# Nanobody variants against the twitching motility protein PilT

The target is the twitching motility protein PilT from the Terrabacteria group.

Target sequence: MSKQEIVYNVKEEIAMIQIIVGAKGKGKTKILIDKANSEIGAVKGNVFYLDKSNKIMYELNNKIRLINVKDYCIETPKEFIGFVCGLIAANHDLQKIYLDSFMKIACTCQEDISDVLDKIEMISTKFQVDFIISISINENDLPDTKKQNVIVAL

Starting nanobody, numbered sequentially along the chain: EVQLVESGGGVVQPGRSLRLSCAASGFILRTYDMHWVRQAPGKGLEWIGWIRPRGKTGYNPSLKSLVTISRDDSTNTLYLQMNSLRAEDTAIYYCARDDVGSSGRYLDYWGKGTLVTVSS

In silico complex, binder last:
Amino acid sequence: MSKQEIVYNVKEEIAMIQIIVGAKGKGKTKILIDKANSEIGAVKGNVFYLDKSNKIMYELNNKIRLINVKDYCIETPKEFIGFVCGLIAANHDLQKIYLDSFMKIACTCQEDISDVLDKIEMISTKFQVDFIISISINENDLPDTKKQNVIVAL
Amino acid sequence: EVQLVESGGGVVQPGRSLRLSCAASGFILRTYDMHWVRQAPGKGLEWIGWIRPRGKTGYNPSLKSLVTISRDDSTNTLYLQMNSLRAEDTAIYYCARDDVGSSGRYLDYWGKGTLVTVSS
């Protein structure tokens, strides 16, 4: 049995979306950056990191493409979803997208976040792209159907 | 750089218990699925079990009653507790990090392993 074949015996469904939650300033960005930097060496395709600014540019491995979403006139959740689909369409080798400051870059709020996350899950499944998402909310305020995707609550 | 270092192996008598450790460095262990895998002499790899970031575990059904996986995220350390050891548990024991994604699970970094010999 090869190293890759071993883990197919795990019965739990594979999660393609991973969520990090916690209040602003609790260290979510540090965890997301560390995760991206430690994963880039094993990814065969392209990796994007979407954020609201370029402040973390020097903290990311240079193979990770940092995109400041605020540069591209994204003002609504529909525009954000279209932007993500555009990145996937233009980058055939895209495997992972890290979404920092999710509510700000997706132009959404706690009350509307479920619809946007559902669309991200659909995109992840359809195009086989992994999403690792940082969201500034308490876990209790995340929609119940998304709590199973939480890997860290700060 | 990402590293995993197993320890705690050695010669142990049948029926005894043993706890193996896996020290992680170069990444935050807290955010990863982690696995224990073993390889008996002359045999293929055998999956023991996994532990998720928030502590949920799953085990190879044939080993479930004999093993427990735990993690200490404050020390970046993974553990394998093995009980009632038998001669057939003689193997090299590896810990491995899981890069779960759209192409399935992939164990992207492995330790060098620690040898456990169960012998009277």

Every structure and outcome here comes from prediction, and none has been measured.

## Candidate 1: V100T

V100T, in CDR3, is superior to the starting design by the score and becomes the current lead. The valine only grazes target Ile14, Ala15, Gln18 and Asp130, and the similarly sized but more polar threonine just brushes Gln18. Nearby, binder Ser102 gains a hydrogen bond to the backbone of target Val129, while some packing is lost elsewhere. The benefit may lie in how the loop settles, since the threonine's own contacts do not explain it.

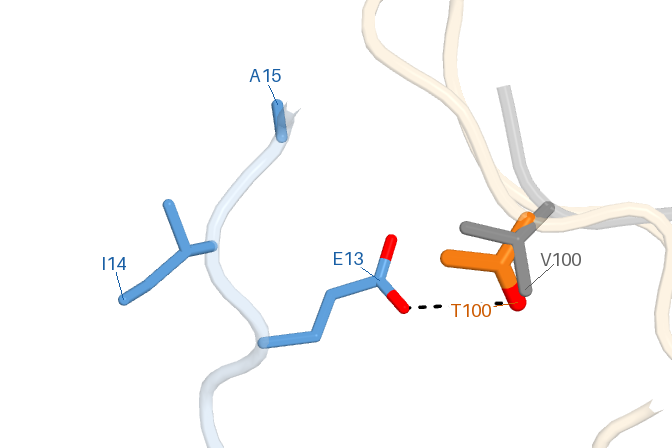
V100T, with the old side chain in gray, the new one in orange, and target Glu13, Ile14 and Ala15 in blue. Dashes in these pictures mark polar contacts in a single prediction; the text goes by what most predictions agree on, which may be fewer bonds.

## Candidate 2: I28L, S103D, L107I

I28L in CDR1, with S103D and L107I in CDR3, is expected to hurt badly. In the current lead, binder Ile28 rests on target Ile31 and Asp34, and binder Leu107 on target Val7. The variant cannot be placed reliably. Altered branching could spoil that packing, or the new aspartate could be repelled by target Asp130, but the effects cannot be separated.

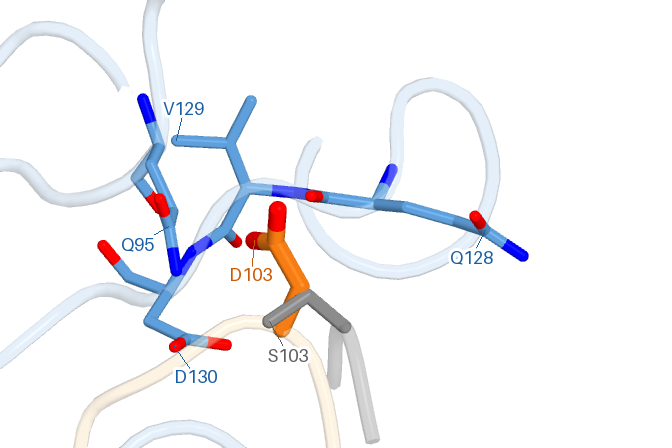
S103D overlaid on the current lead's pose, near target Gln95, Gln128 and Asp130.

## Candidate 3: R105S

On its own, R105S in CDR3 is inferior by the score and is dropped. The arginine lies against target Val7, and with serine the complex has no dependable model. Arginine offers a long aliphatic stem as well as a charge, and serine plausibly lacks the reach to cover this target helix.

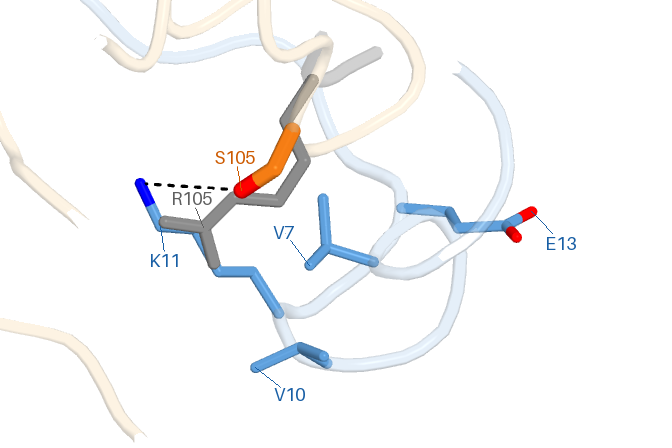
R105S beside target Val7, Val10, Lys11 and Glu13.

## Candidate 4: G26Y, R97N, S103H

Combining G26Y in CDR1 with R97N and S103H in CDR3 is expected to hurt. Binder Arg97 hydrogen-bonds to both the backbone and side chain of target Ser38, whereas binder Gly26 and Ser103 only skim the surface. Asparagine may be too short to keep those bonds, though without a trustworthy pose the new rings remain suspects too.

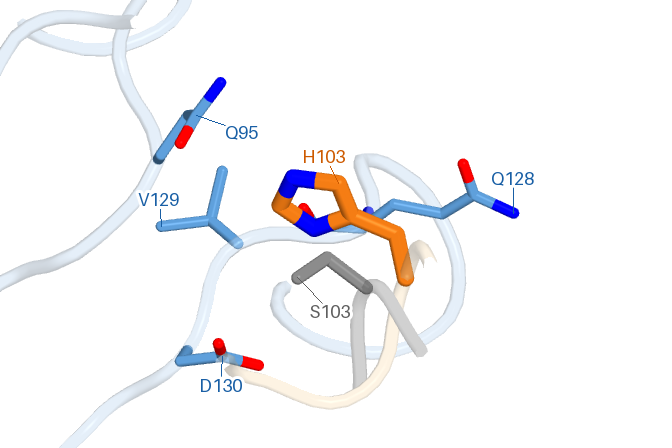
S103H with target Gln95, Gln128, Val129 and Asp130.

## Candidate 5: S102V, Y106L, D108V

The CDR3 mutations S102V, Y106L and D108V are together far superior by the score, and all are carried forward. Binder Val102 gives up the serine's side-chain hydrogen bonds, keeps the backbone bond to target Asp130, and nestles against target Met16, Gln128 and Val129. Binder Leu106 loses the tyrosine's contact with target Gln4.

Binder Val108 sits on target Ala42 as the aspartate did, and binder Asp99 now touches that alanine too, losing its salt bridge to target Lys96. Covering a methyl group with valine should cost less desolvation than covering it with a carboxylate, but the gain belongs to the set as a whole.

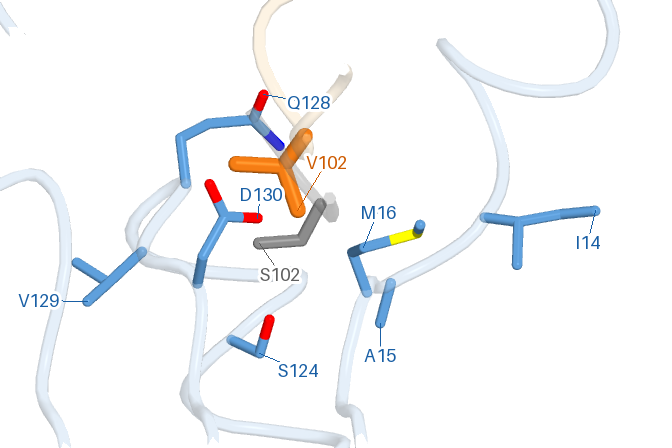
S102V among target Met16, Gln128, Val129 and Asp130.

## Candidate 6: R30K, R54A, L106F

With R30K in CDR1, R54A in CDR2 and L106F in CDR3, the design is inferior by the score. Binder Arg30 leans on target Val152, while binder Arg54 forms a salt bridge with target Glu139 and lies across Val150 and Ile151. Neither replacement holds a lasting contact. The phenylalanine reaches target Gln4 and Val7 and the nanobody shifts, but the added packing apparently cannot offset the losses near the target's C-terminus.

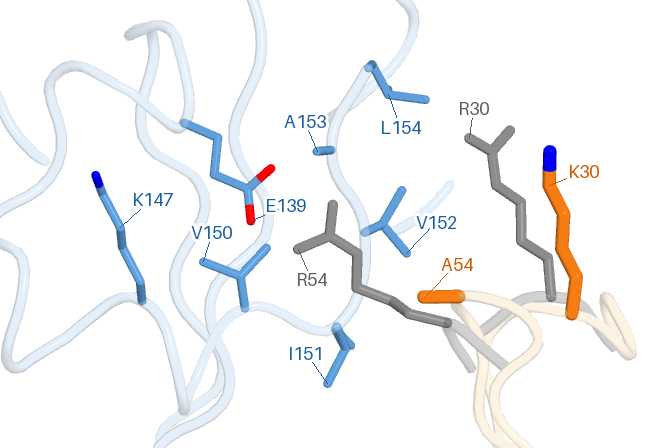
R54A and R30K near target Glu139, Val150, Ile151 and Val152.

## Candidate 7: Y32A, R54E, G104L

Y32A, R54E and G104L, one in each CDR, are expected to hurt severely. No convincing complex emerges, so the reasons are inferred from the current lead. Alanine cannot make the hydrogen bonds from binder Tyr32 to target Ser38 and Glu39, and glutamate at 54 would face the like charge of target Glu139. Leucine also adds bulk where glycine just meets target Tyr8.

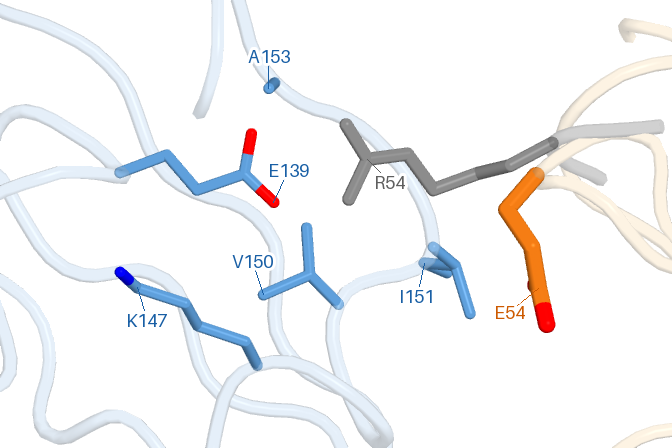
R54E superimposed on the current lead's pose, with target Glu139, Val150 and Ile151.

## Candidate 8: L106Y

L106Y, which restores the starting CDR3 residue, leaves the score essentially unchanged, so the current lead keeps leucine. Tyrosine regains its packing against target Gln4, while leucine only grazes target Ala42. The position accepts either, which suggests that Y106L contributes little to candidate 5.

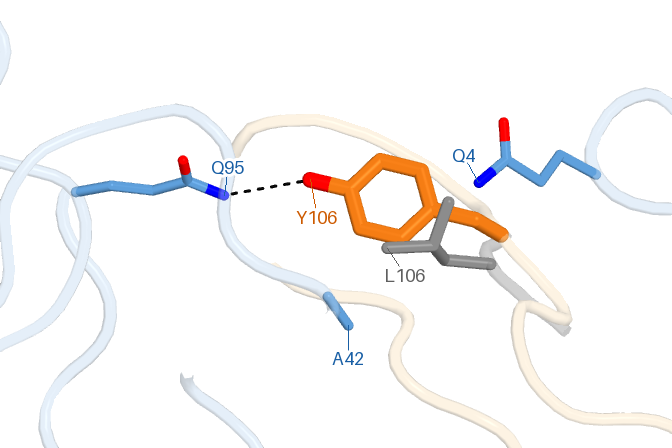
L106Y with target Gln4, Ala42 and Gln95.

## Candidate 9: V102S

The CDR3 reversal V102S is expected neither to help nor to hurt, and valine stays. Serine loses the packing on target Met16 and Val129 but still touches Gln128 and hydrogen-bonds to its backbone. Both residues bond to target Asp130 through their own backbone. With this reversal and the last both neutral, D108V is the likeliest source of the gain in candidate 5, although it is not tested alone.

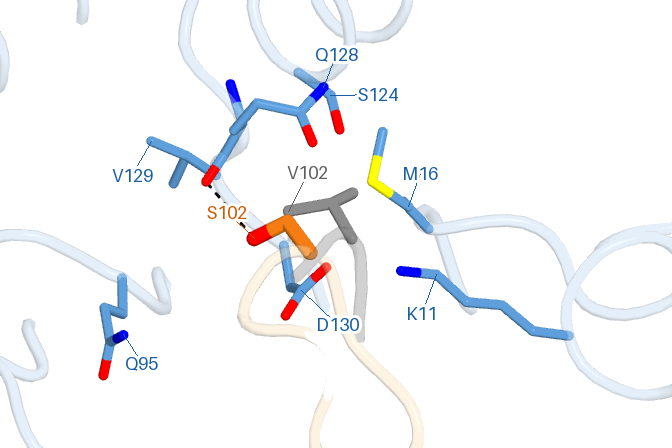
V102S beside target Met16, Gln128, Val129 and Asp130.

## Candidate 10: R54K, R97G, T100L

R54K in CDR2, joined by R97G and T100L in CDR3, is far inferior by the score. Lysine preserves the salt bridge to target Glu139 but loses Ile151, and leucine adds packing on target Gln18. Glycine removes the bonds from binder Arg97 to target Ser38, and binder Tyr32 lets go of that serine as well. This disruption is a plausible cause, even though the backbone of binder Gly26 picks up a bond to the same serine.

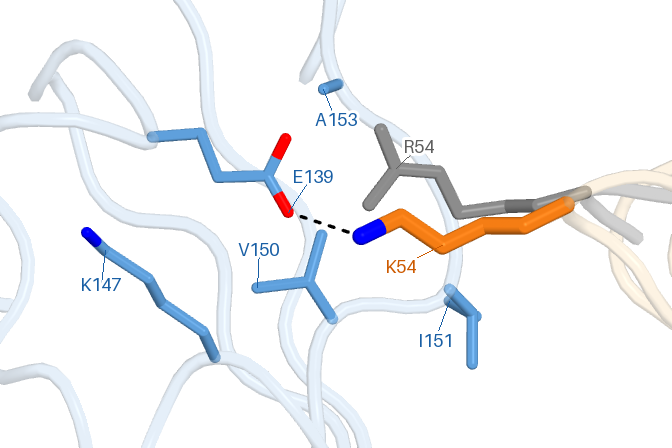
R54K near target Glu139, Val150 and Ile151.

## Candidate 11: P53W, R105A, Y109Q

Introducing P53W in CDR2 with R105A and Y109Q in CDR3 is expected to hurt greatly. In the current lead, binder Pro53 fits against target Ile151, binder Arg105 lies on target Tyr8, and binder Tyr109 skims the area around target Ala42. The variant's placement is uncertain. Tryptophan may be too large for the proline's niche, and alanine shortens position 105 much as serine does in candidate 3.

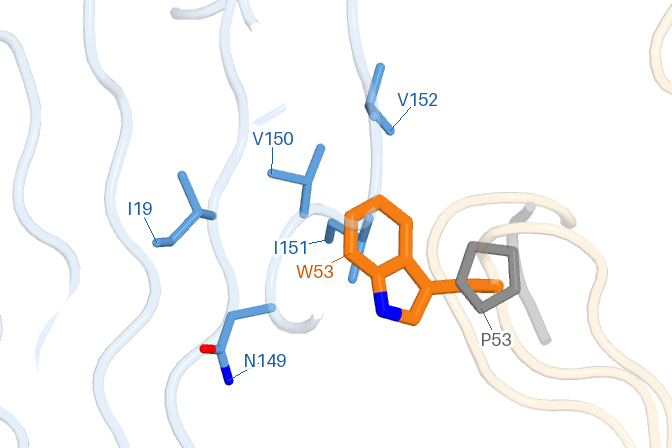
P53W overlaid on the current lead's pose, with target Val150, Ile151 and Val152.

## Candidate 12: D98V, V102A, R105S

D98V, V102A and R105S, all in CDR3, give a design inferior by the score. Binder Val98 hardly reaches target Ile14, Ala102 lacks the backbone bond to target Asp130, and Ser105 leaves target Tyr8. The nanobody shifts, separating its Val108 from target Ala42. Removing the arginine relieves a close approach to positively charged target Lys11, but that seems not to repay the lost contacts.

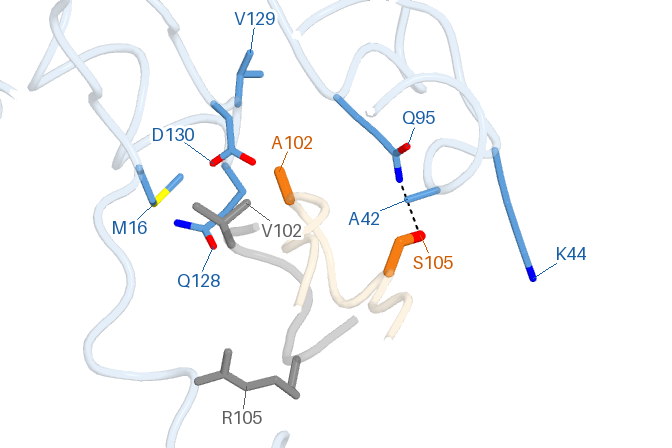
V102A and R105S with target Met16, Ala42, Gln128 and Asp130.

## Candidate 13: Y32S, G101R, Y109N

Y32S in CDR1, together with G101R and Y109N in CDR3, is far inferior by the score. The prediction settles on no clear binding mode. Serine retains a hydroxyl but probably cannot carry it out to target Ser38 and Glu39 as binder Tyr32 does. The other sites make only light contact, although replacing glycine with arginine could also distort the loop.

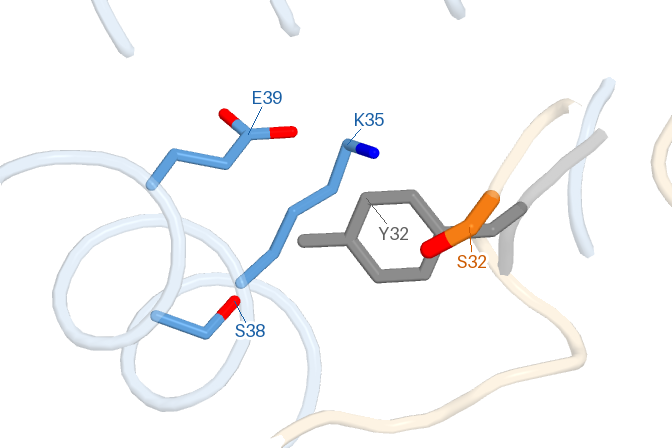
Y32S beside target Lys35, Ser38 and Glu39.

## Candidate 14: Y32D

The single CDR1 mutation Y32D is expected to hurt badly. Aspartate forms a salt bridge with target Lys35, but forfeits the tyrosine's hydrogen bonds to target Ser38 and Glu39 and puts a negative charge beside Glu39, where the ring had packed. This isolates position 32 as important, and suggests that a new salt bridge is poor compensation when it comes with repulsion and lost packing.

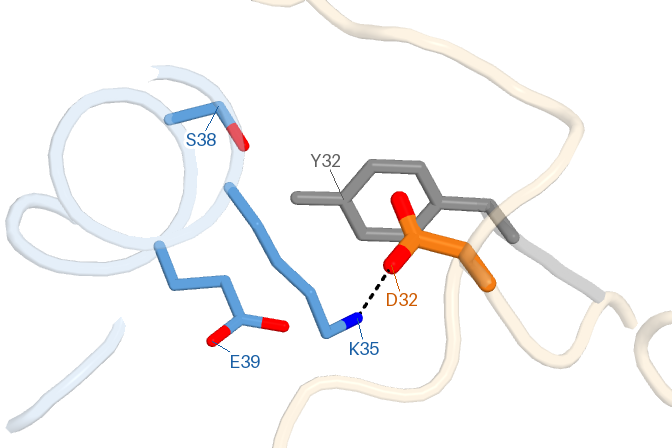
Y32D with target Lys35, Ser38 and Glu39.

## Candidate 15: T31Q, R54W, Y59E

A variant carrying T31Q in CDR1 and R54W and Y59E in CDR2 is far inferior by the score. It yields no reliable pose. Tryptophan cannot replace the salt bridge from binder Arg54 to target Glu139, and glutamine may fit poorly where the compact threonine meets target Val152. Binder Tyr59 has no persistent target contact to lose.

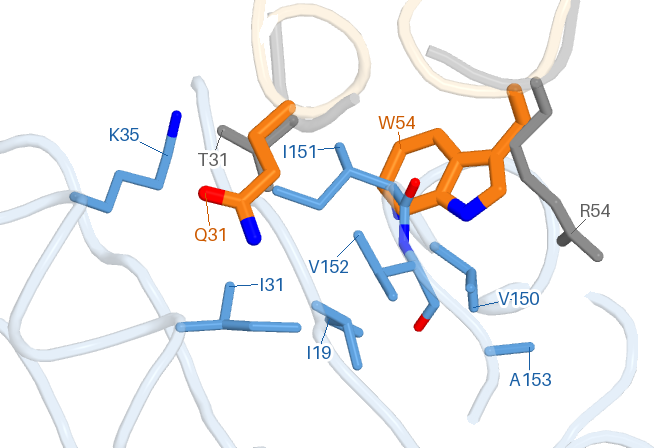
R54W and T31Q superimposed on the current lead's pose, near target Lys35, Ile151 and Val152.

## Candidate 16: I28Y, T31V, L106Y

I28Y and T31V in CDR1, with L106Y in CDR3, are expected to help, and this becomes the current lead. Binder Tyr28 gives up target Ile31 but adds a hydrogen bond to Asp34 while still packing against it. Binder Val31 keeps the backbone bond to target Lys35 and offers target Val152 a wholly nonpolar partner. Elsewhere, binder Val37 and Thr100 gain packing on target Ile6 and Val7, respectively. Since binder Tyr106 makes only glancing contact and is neutral in candidate 8, the gain probably comes from one or both CDR1 mutations.

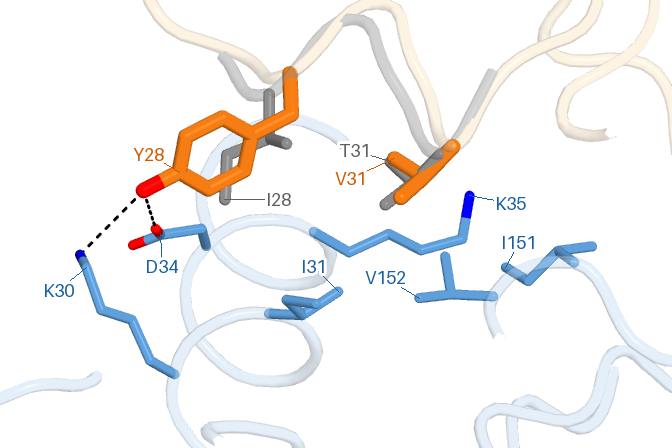
T31V and I28Y with target Ile31, Asp34, Lys35 and Val152.

## Candidate 17: D98I, V102S, R105S

The CDR3 set D98I, V102S and R105S is inferior by the score and is not kept. In the current lead, binder Asp98 forms a salt bridge with target Lys11, and binder Arg105 spreads over target Val7, Tyr8 and Ile14. Both interactions disappear, the pose moves, and binder Asp33 also loses its bridge to that lysine. Given the earlier single mutations, R105S is a likelier cause than V102S, and D98I may add to the cost.

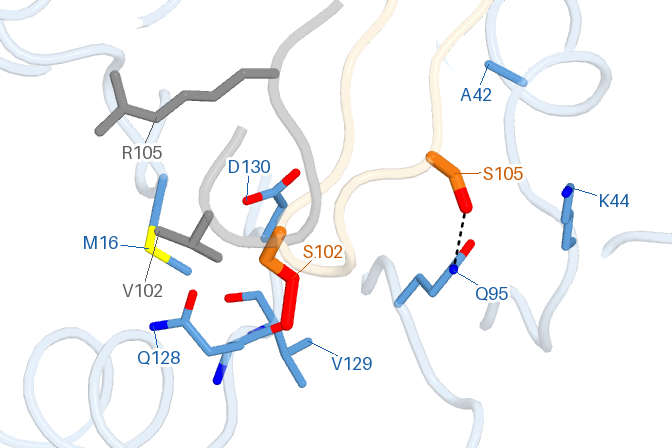
V102S and R105S near target Ala42, Gln95, Gln128 and Asp130.

## What this target wants from a binder

The best design overall is candidate 16, which carries I28Y, T31V, V100T, S102V and D108V and is far superior to the start by the score.

Final sequence: EVQLVESGGGVVQPGRSLRLSCAASGFYLRVYDMHWVRQAPGKGLEWIGWIRPRGKTGYNPSLKSLVTISRDDSTNTLYLQMNSLRAEDTAIYYCARDDTGVSGRYLVYWGKGTLVTVSS

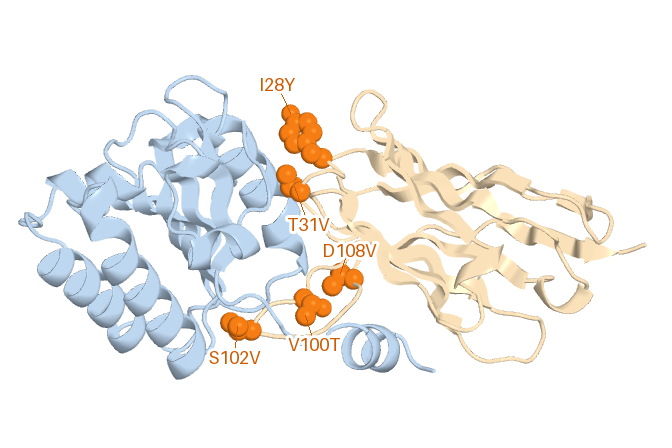
The final complex, with the target in pale blue, the binder in pale orange and side chains that differ from the start as orange spheres.

The predictions favor hydrogen bonds along the target helix bearing Asp34, Ser38 and Glu39, supplied by binder Tyr28, Tyr32 and Arg97. They also favor long arginines at binder position 105, over target Val7 and Tyr8, and at 54, beside target Glu139. Single mutations support Tyr32 and Arg105, while the case for the others rests on combinations.

Compact, uncharged side chains suit the remaining mutated sites: binder Val31 on target Val152, binder Val108 on target Ala42, and threonine at 100. In the confidently modelled final complex, framework Val37, Leu45 and Trp47 cover target Ile6, and binder Asp33 and Asp98 pair with target Lys11. Binder position 102 accepts valine or serine, both keeping the backbone bond to target Asp130, and 106 accepts leucine or tyrosine.

The predictions disfavor an acid at binder position 32 and a short side chain at 105. Less certainly, they argue against shortening Arg97, removing the positive charge at 54, or crowding the site of Pro53.